Researcher: The target is a histidine kinase-like ATPase domain-containing protein from Actinomadura madurae.

Target sequence: MIETTATDPVPPAHDDARWVVAHEPTLGAVRAAEGLLRAALRGWGIRDFKVIAAAQVAASELAGSAVRDRLDTGRSDDLDITVRLVRKREKCYVRIEVSHTAPGWPDESDWSARFTGLDLTPATFGTRRSDDYEGMWAEIDTTPA

Starting minibinder sequence: PTKKEIKASLEGIEILSKFIIQLIKILKFAISGELTEEEIEITISRIKDFISSIKELIKELKQ

Modelled complex:
Amino acid sequence: MIETTATDPVPPAHDDARWVVAHEPTLGAVRAAEGLLRAALRGWGIRDFKVIAAAQVAASELAGSAVRDRLDTGRSDDLDITVRLVRKREKCYVRIEVSHTAPGWPDESDWSARFTGLDLTPATFGTRRSDDYEGMWAEIDTTPA
Amino acid sequence: PTKKEIKASLEGIEILSKFIIQLIKILKFAISGELTEEEIEITISRIKDFISSIKELIKELKQ
Repeated sequence: MIETTATDPVPPAHDDARWVVAHEPTLGAVRAAEGLLRAALRGWGIRDFKVIAAAQVAASELAGSAVRDRLDTGRSDDLDITVRLVRKREKCYVRIEVSHTAPGWPDESDWSARFTGLDLTPATFGTRRSDDYEGMWAEIDTTPA
Repeated sequence: PTKKEIKASLEGIEILSKFIIQLIKILKFAISGELTEEEIEITISRIKDFISSIKELIKELKQ
């Protein structure tokens, strides 16, 4: 049986650990993003509930927006959902990234209107584009206070 | 739990609660017919998930 597993593997590397799932652009994708995030945060030992809450909002916003875009455009391609631990200088971030199907970049103000939930959190967010990928990401600082 | 842990849990609950309020505002557009059935279902599911998260945080505070 070949499915996205509900039992995510234990991360093999502390700072470069990466958790990935592909999911149909349906209601299940939002749950899959949140589930992947919860598993990753648990595996990394992240217990700060402010961080966990902010990350959950971010996962929900990114996955929800991606599902909406696919429904609006009629695309049925799977969403790629990635959760990573990212070290920048002396800080450590949880990064959530979801594929996005919006050709051409919307105005930055349009992005803000889409992700009003992210404004409730200390997350930073943006886009990433490569030859084979377009996606939206959010990062939450996990550095202990 | 420590004072810092209590503060973090309360801040987490606040973030989740504010987001639930935003989701409810979106759901109100269902009354006017502005949302599809899938959009309504997604929004309700998100609200339920965040409510469950708040319940879990409250349990953690009681430990």

Modeller: All structures and binding effects here are computed predictions, not measurements.

Researcher: The first trial makes F19L and R46K in the binder. F19 rests on target V57, E61 and G117. R46 touches target V30, hydrogen-bonds to the side chain and backbone of S60, and forms a salt bridge with E61. What happens?

Modeller: The variant scores far below the start, which remains the baseline, and cannot be placed reliably on the target. Leucine offers less surface than phenylalanine, and lysine cannot reproduce arginine's spread of hydrogen bonds, so either substitution could be responsible.

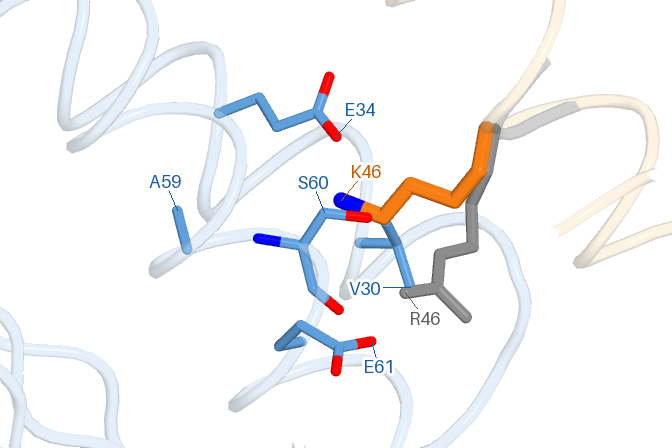
R46K overlaid on the baseline pose near target V30, S60 and E61, with the old side chain gray, the new one orange and target residues blue. Each close-up shows one of several predicted models, with close polar atoms joined by dashes; the text counts only contacts that most of the models share.

Researcher: What about G12W with E41I? Binder G12 only grazes target F49, K50 and A53, and E41 brushes target L27.

Modeller: Predicted binding is greatly reduced, with no dependable bound arrangement. Glycine may let the first helix approach the target closely, leaving no room for tryptophan, though E41I could contribute too.

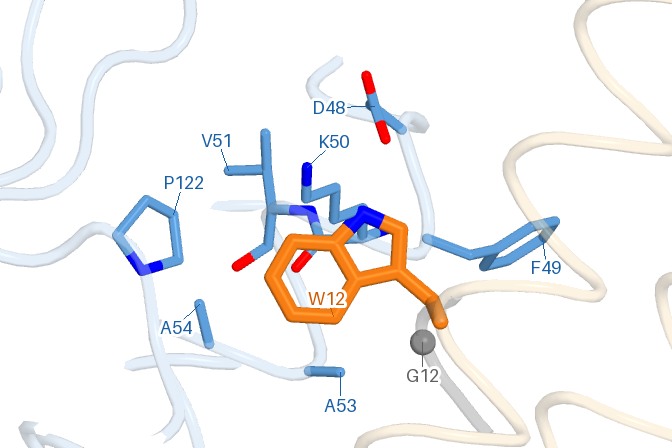
G12W overlaid on the baseline pose, beside target F49, K50 and A53.

Researcher: Next come E11V and E39R. Binder E11 lies against target K50 in a salt bridge, while E39 sits near the like charge of target D72.

Modeller: This ranks far worse, and its placement is uncertain. Valine cannot keep the salt bridge, and arginine may trade one repulsion for another, since target R68 is nearby.

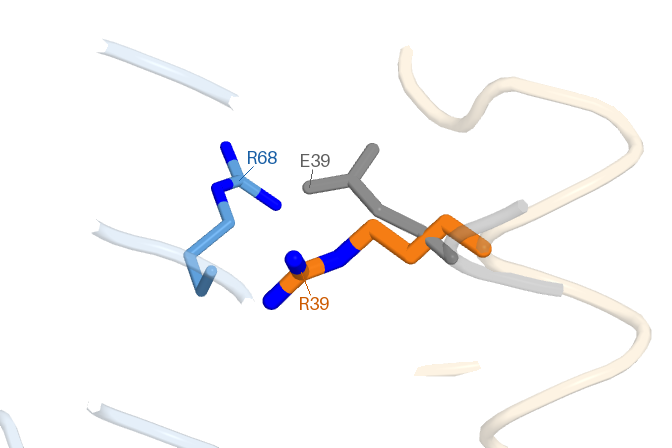
E39R overlaid on the baseline pose, with target R68.

Researcher: And K18Q with R46S? Binder K18 leans on target L120, and R46 bonds to target S60 and E61.

Modeller: The pair scores far below the baseline and yields no trustworthy complex. Serine is short and uncharged, so it probably cannot maintain arginine's network. Both trials replacing R46 fare badly, although neither isolates it.

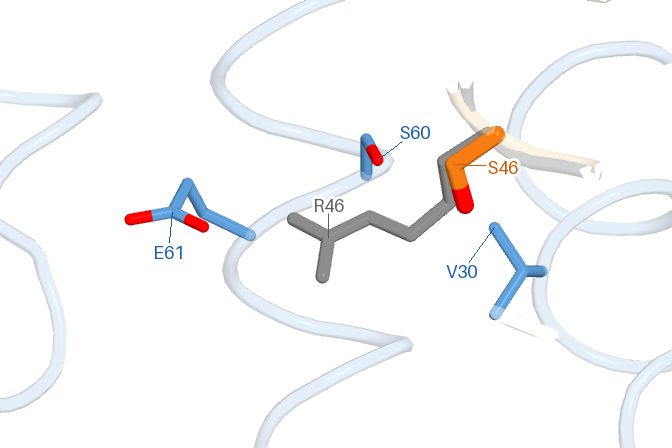
R46S overlaid on the baseline pose, near target V30, S60 and E61.

Researcher: Suppose the binder takes F19A and F50S. F19 covers target V57, E61 and G117, and F50 meets target Q56, V57 and S60 from the second helix.

Modeller: Predicted binding is sharply reduced, and the binder has no clear position. Removing both rings probably leaves the surface around target V57 uncovered, but that does not show that each ring is needed.

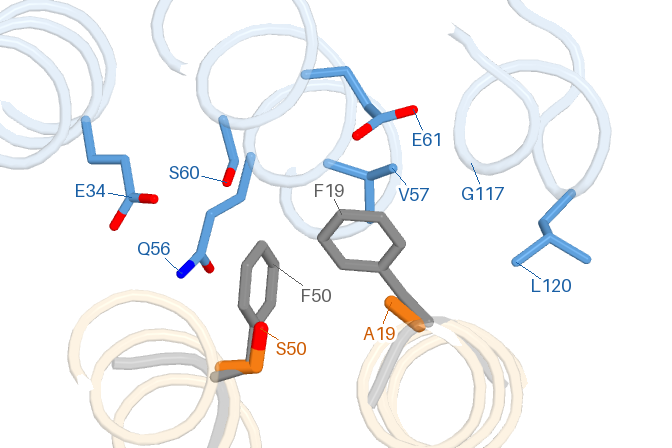
F19A and F50S overlaid on the baseline pose, around target Q56, V57, S60 and E61.

Researcher: How do L16D and E56D fare? Binder L16 touches target A53, and E56 pairs with target R38.

Modeller: They rank much worse, without a credible docked structure. Burying a charge against alanine is likely costly, and the shorter acid at binder position 56 may struggle to reach its partner.

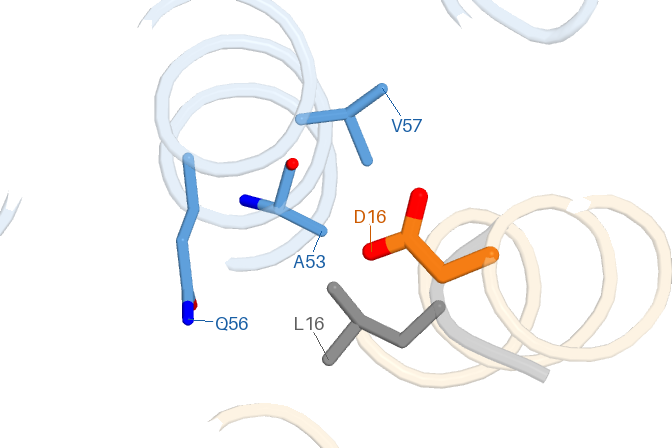
L16D overlaid on the baseline pose, facing target A53, Q56 and V57.

Researcher: Take E38F with S53Q. Binder E38 contacts target L71, and S53 hydrogen-bonds to target Q56.

Modeller: That scores below the baseline. F38 reaches target L27, V67 and L71, but Q53 loses the hydrogen bond and only skims target R38. Binder R46 also loses its bond to the backbone of target S60. The lost polar contacts may outweigh the added packing.

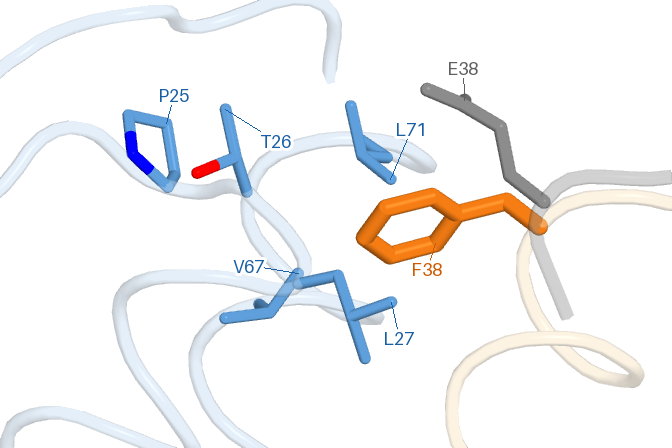
E38F among target L27, V67 and L71.

Researcher: What of F50Y and E56R? Binder F50 sits against target Q56, V57 and S60, and E56 has its salt bridge to target R38.

Modeller: The variant ranks far worse, leaving its contacts unresolved. The charge reversal would put two arginines together, and tyrosine's hydroxyl may be hard to accommodate.

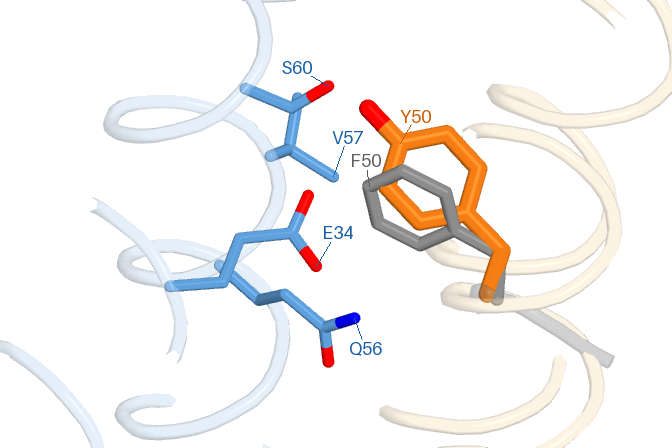
F50Y overlaid on the baseline pose, by target E34, Q56, V57 and S60.

Researcher: And E39R together with E56R? These replace the binder glutamates near target D72 and R38, respectively.

Modeller: Predicted binding is again greatly reduced, with no reliable placement. Repulsion from target R68 and R38 is a plausible cause, though neither substitution appears alone.

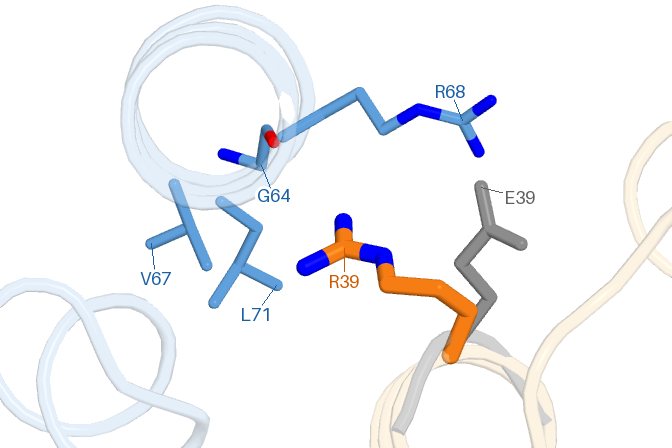
E39R overlaid on the baseline pose, near target V67, R68 and L71.

Researcher: Next are I42V and S45W. Both original binder residues touch target L27, and S45 hydrogen-bonds to target R31.

Modeller: This scores above the start and becomes the baseline. W45 gives up the hydrogen bond but spreads across target L27, V30 and R31. V42 contacts target L27 and L71, and binder F19 gains target S60. A broad ring probably suits this patch of aliphatic side chains and arginine's hydrocarbon stem, though valine may share the credit.

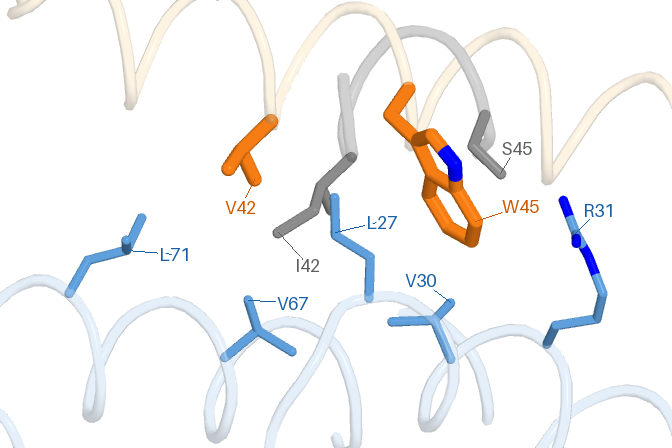
S45W and I42V with target L27, V30, R31 and L71.

Researcher: From there, what do W45M and D49F do? W45 covers that patch, while binder D49 forms a salt bridge with target R31 and lies close to the negative charge of E34.

Modeller: They rank far worse. M45 retains target L27 and R31 but loses V30, and binder F49 lies against target E34 and Q56. Binder I15 and F19 lose touch with target A54 and S60, respectively. The new packing apparently cannot make up for the missing ring and salt bridge.

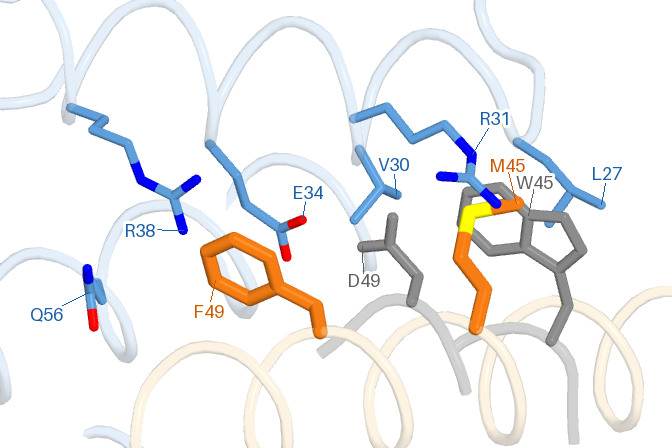
W45M and D49F beside target L27, R31, E34 and Q56.

Researcher: Consider L16Y with F50T. In this baseline, binder L16 touches target F49 and A53, and F50 still meets target Q56, V57 and S60.

Modeller: The result scores far below the baseline. Y16 contacts target A53, Q56 and V57 and hydrogen-bonds to Q56, while T50 makes no lasting contact. Binder S53 loses its own bond to target Q56, and F19 loses target G117. Tyrosine may disturb its neighbours without replacing what F50 supplies.

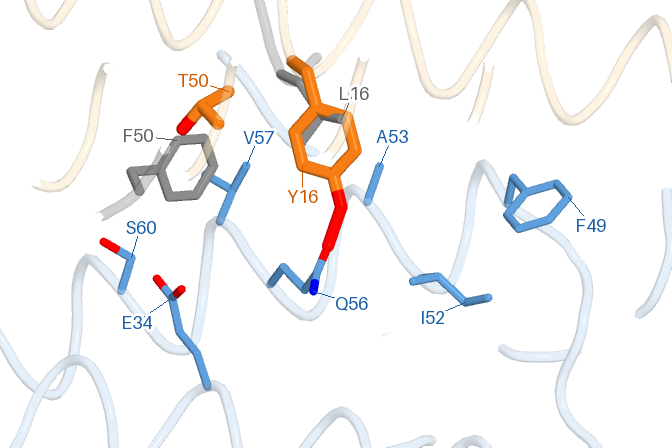
L16Y and F50T around target A53, Q56, V57 and S60.

Researcher: What about L35F and L57I? L35, in the binder's loop, has no consistent target contact, and L57 rests against target R38, F49 and I52.

Modeller: Predicted binding is improved, and both substitutions carry forward. F35 lightly touches target R68, I57 keeps only target F49, and binder E39 is no longer close to target D72. Relief of that repulsion may help, but the contacts do not clearly explain the gain.

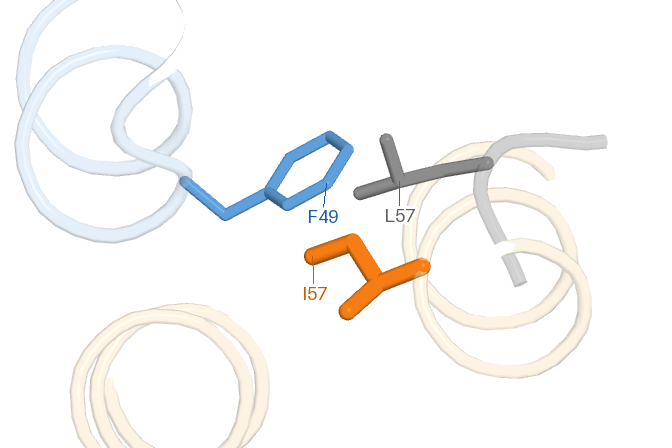
L57I beside target F49, with the old binder overlaid on the new pose.

Researcher: Now I15M with L16W. Binder I15 contacts target A53 and A54, and L16 also touches A53.

Modeller: This ranks much worse, and no convincing complex emerges. The small target alanines probably bring the helices close together, leaving little space for longer or bulkier side chains.

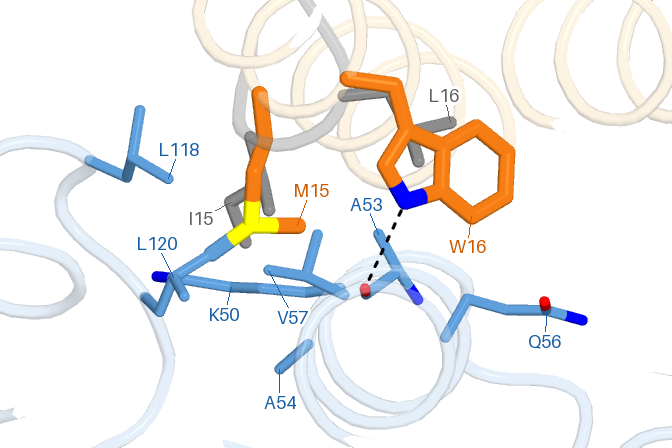
I15M and L16W near target A53, A54, Q56 and V57.

Researcher: And F50S with S53L? Binder F50 lies on target Q56, V57 and S60, and S53 hydrogen-bonds to that same Q56.

Modeller: The pair scores above the baseline and replaces it. L53 nestles against target I52, A53 and Q56, while S50 only grazes Q56. Binder F19 regains target S60, D49 gains a backbone hydrogen bond with target Q56, and E56 pairs with target R38, though I15 and W45 lose target A53 and V30, respectively. Unlike the earlier F50S variant, this one keeps F19 and adds a leucine, which may compensate for the missing ring.

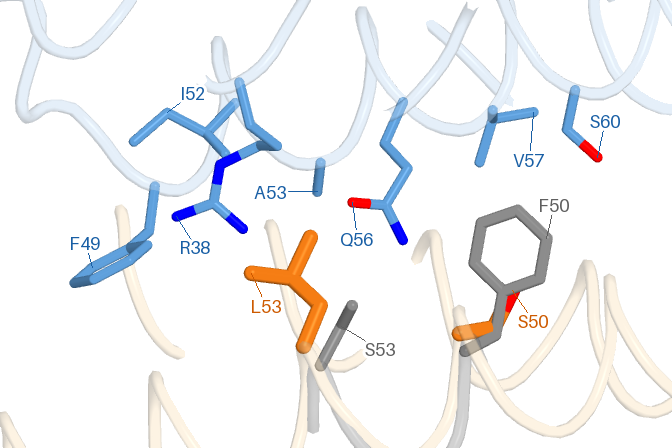
S53L and F50S with target I52, A53, Q56 and V57.

Researcher: What follows from F19V and R46Y? Binder F19 now spans target V57, S60, E61, G117 and L120, and R46 still bonds to S60 and E61.

Modeller: Predicted binding is heavily reduced, and the binder's position becomes uncertain. Valine is probably too small to span that surface, and tyrosine lacks the charge for the salt bridge.

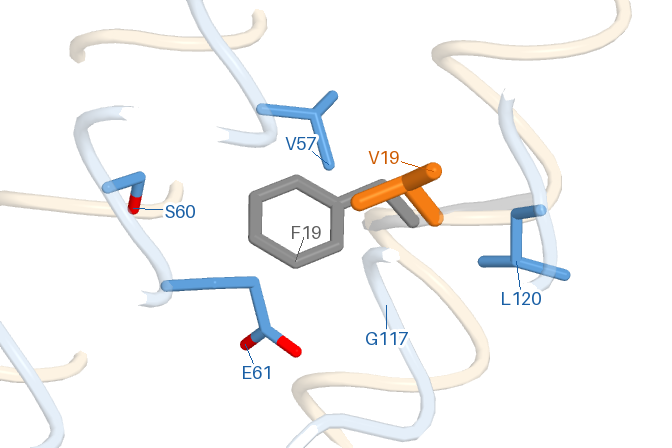
F19V overlaid on the baseline pose, among target V57, S60, E61, G117 and L120.

Researcher: How about Q22L with W45Y? Binder Q22 touches and hydrogen-bonds to target T116, and W45 rests on target L27 and R31.

Modeller: Predicted binding is essentially unchanged, so the baseline stays. L22 loses the hydrogen bond but contacts target T116 and L120. Y45 covers target L27, V30 and R31 and hydrogen-bonds to E34. Both substitutions may be tolerated, or their effects may cancel.

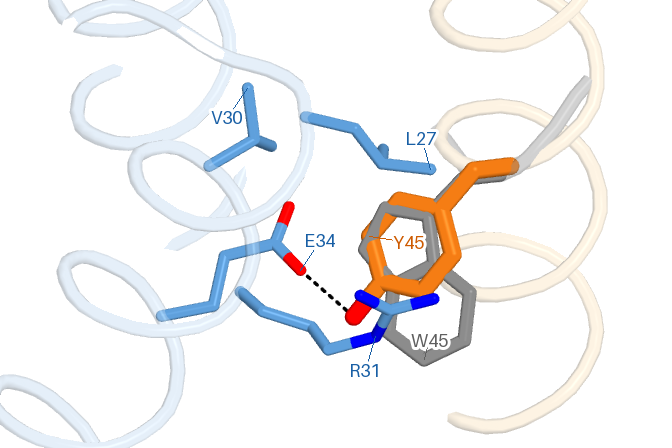
W45Y with target L27, V30, R31 and E34.

Researcher: And Q22H with W45F, starting from those same contacts?

Modeller: It ranks about level with the baseline and is not carried forward. H22 keeps the hydrogen bond to target T116 and also touches G117 and L120. F45 covers target L27, V30 and R31, while binder K4 loses target A145. Different aromatic rings seem able to serve at binder position 45.

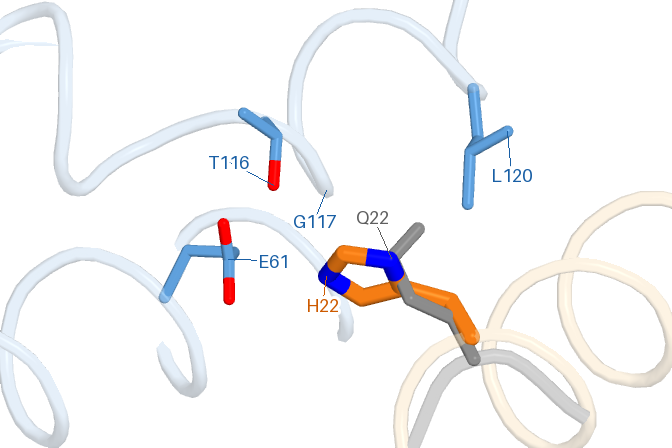
Q22H near target T116, G117 and L120.

Researcher: Which design is best overall?

Modeller: The one carrying L35F, I42V, S45W, F50S, S53L and L57I. It ranks far better than the start, and its interface is predicted with confidence.

Final sequence: PTKKEIKASLEGIEILSKFIIQLIKILKFAISGEFTEEEIEVTIWRIKDSISLIKEIIKELKQ

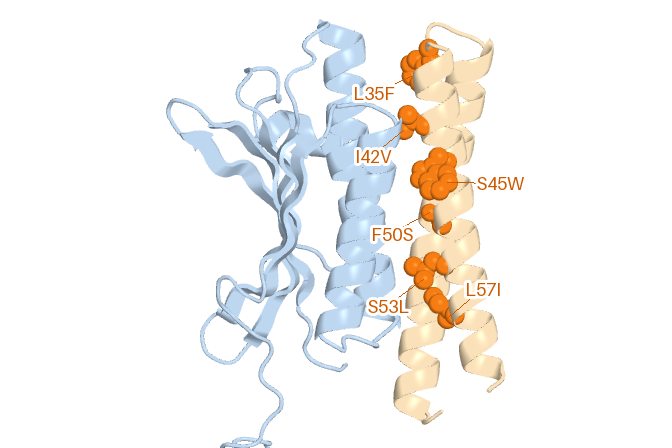
The whole final complex, with the target pale blue, the binder pale orange and side chains that differ from the start as orange spheres.

Researcher: What does this target want from a binder?

Modeller: Because the substitutions come in pairs, individual preferences are inferences. At the centre, the predictions favor phenylalanine at binder position 19, spanning target V57, G117 and L120, and arginine at 46, bonding to target S60 and E61. On one side, they favor an aromatic ring at 45, with valine at 42, over the patch around target L27. On the other, they favor leucine at 53 against target I52 and A53, paired with serine at 50. Isoleucine at 57 meets target F49 and is favored together with phenylalanine at 35, near target R68.

Around the edge, the predictions favor keeping binder glutamates 11, 39 and 56 opposite target K50, R68 and R38, while binder position 22 accepts glutamine, histidine or leucine. They argue against shrinking binder F19, replacing R46, placing arginine at 39 or 56, or giving up the ring at 45 along with D49. Where the first helix passes target A53, they favor a close, uncharged fit, without a bulky ring at binder position 12 or 16.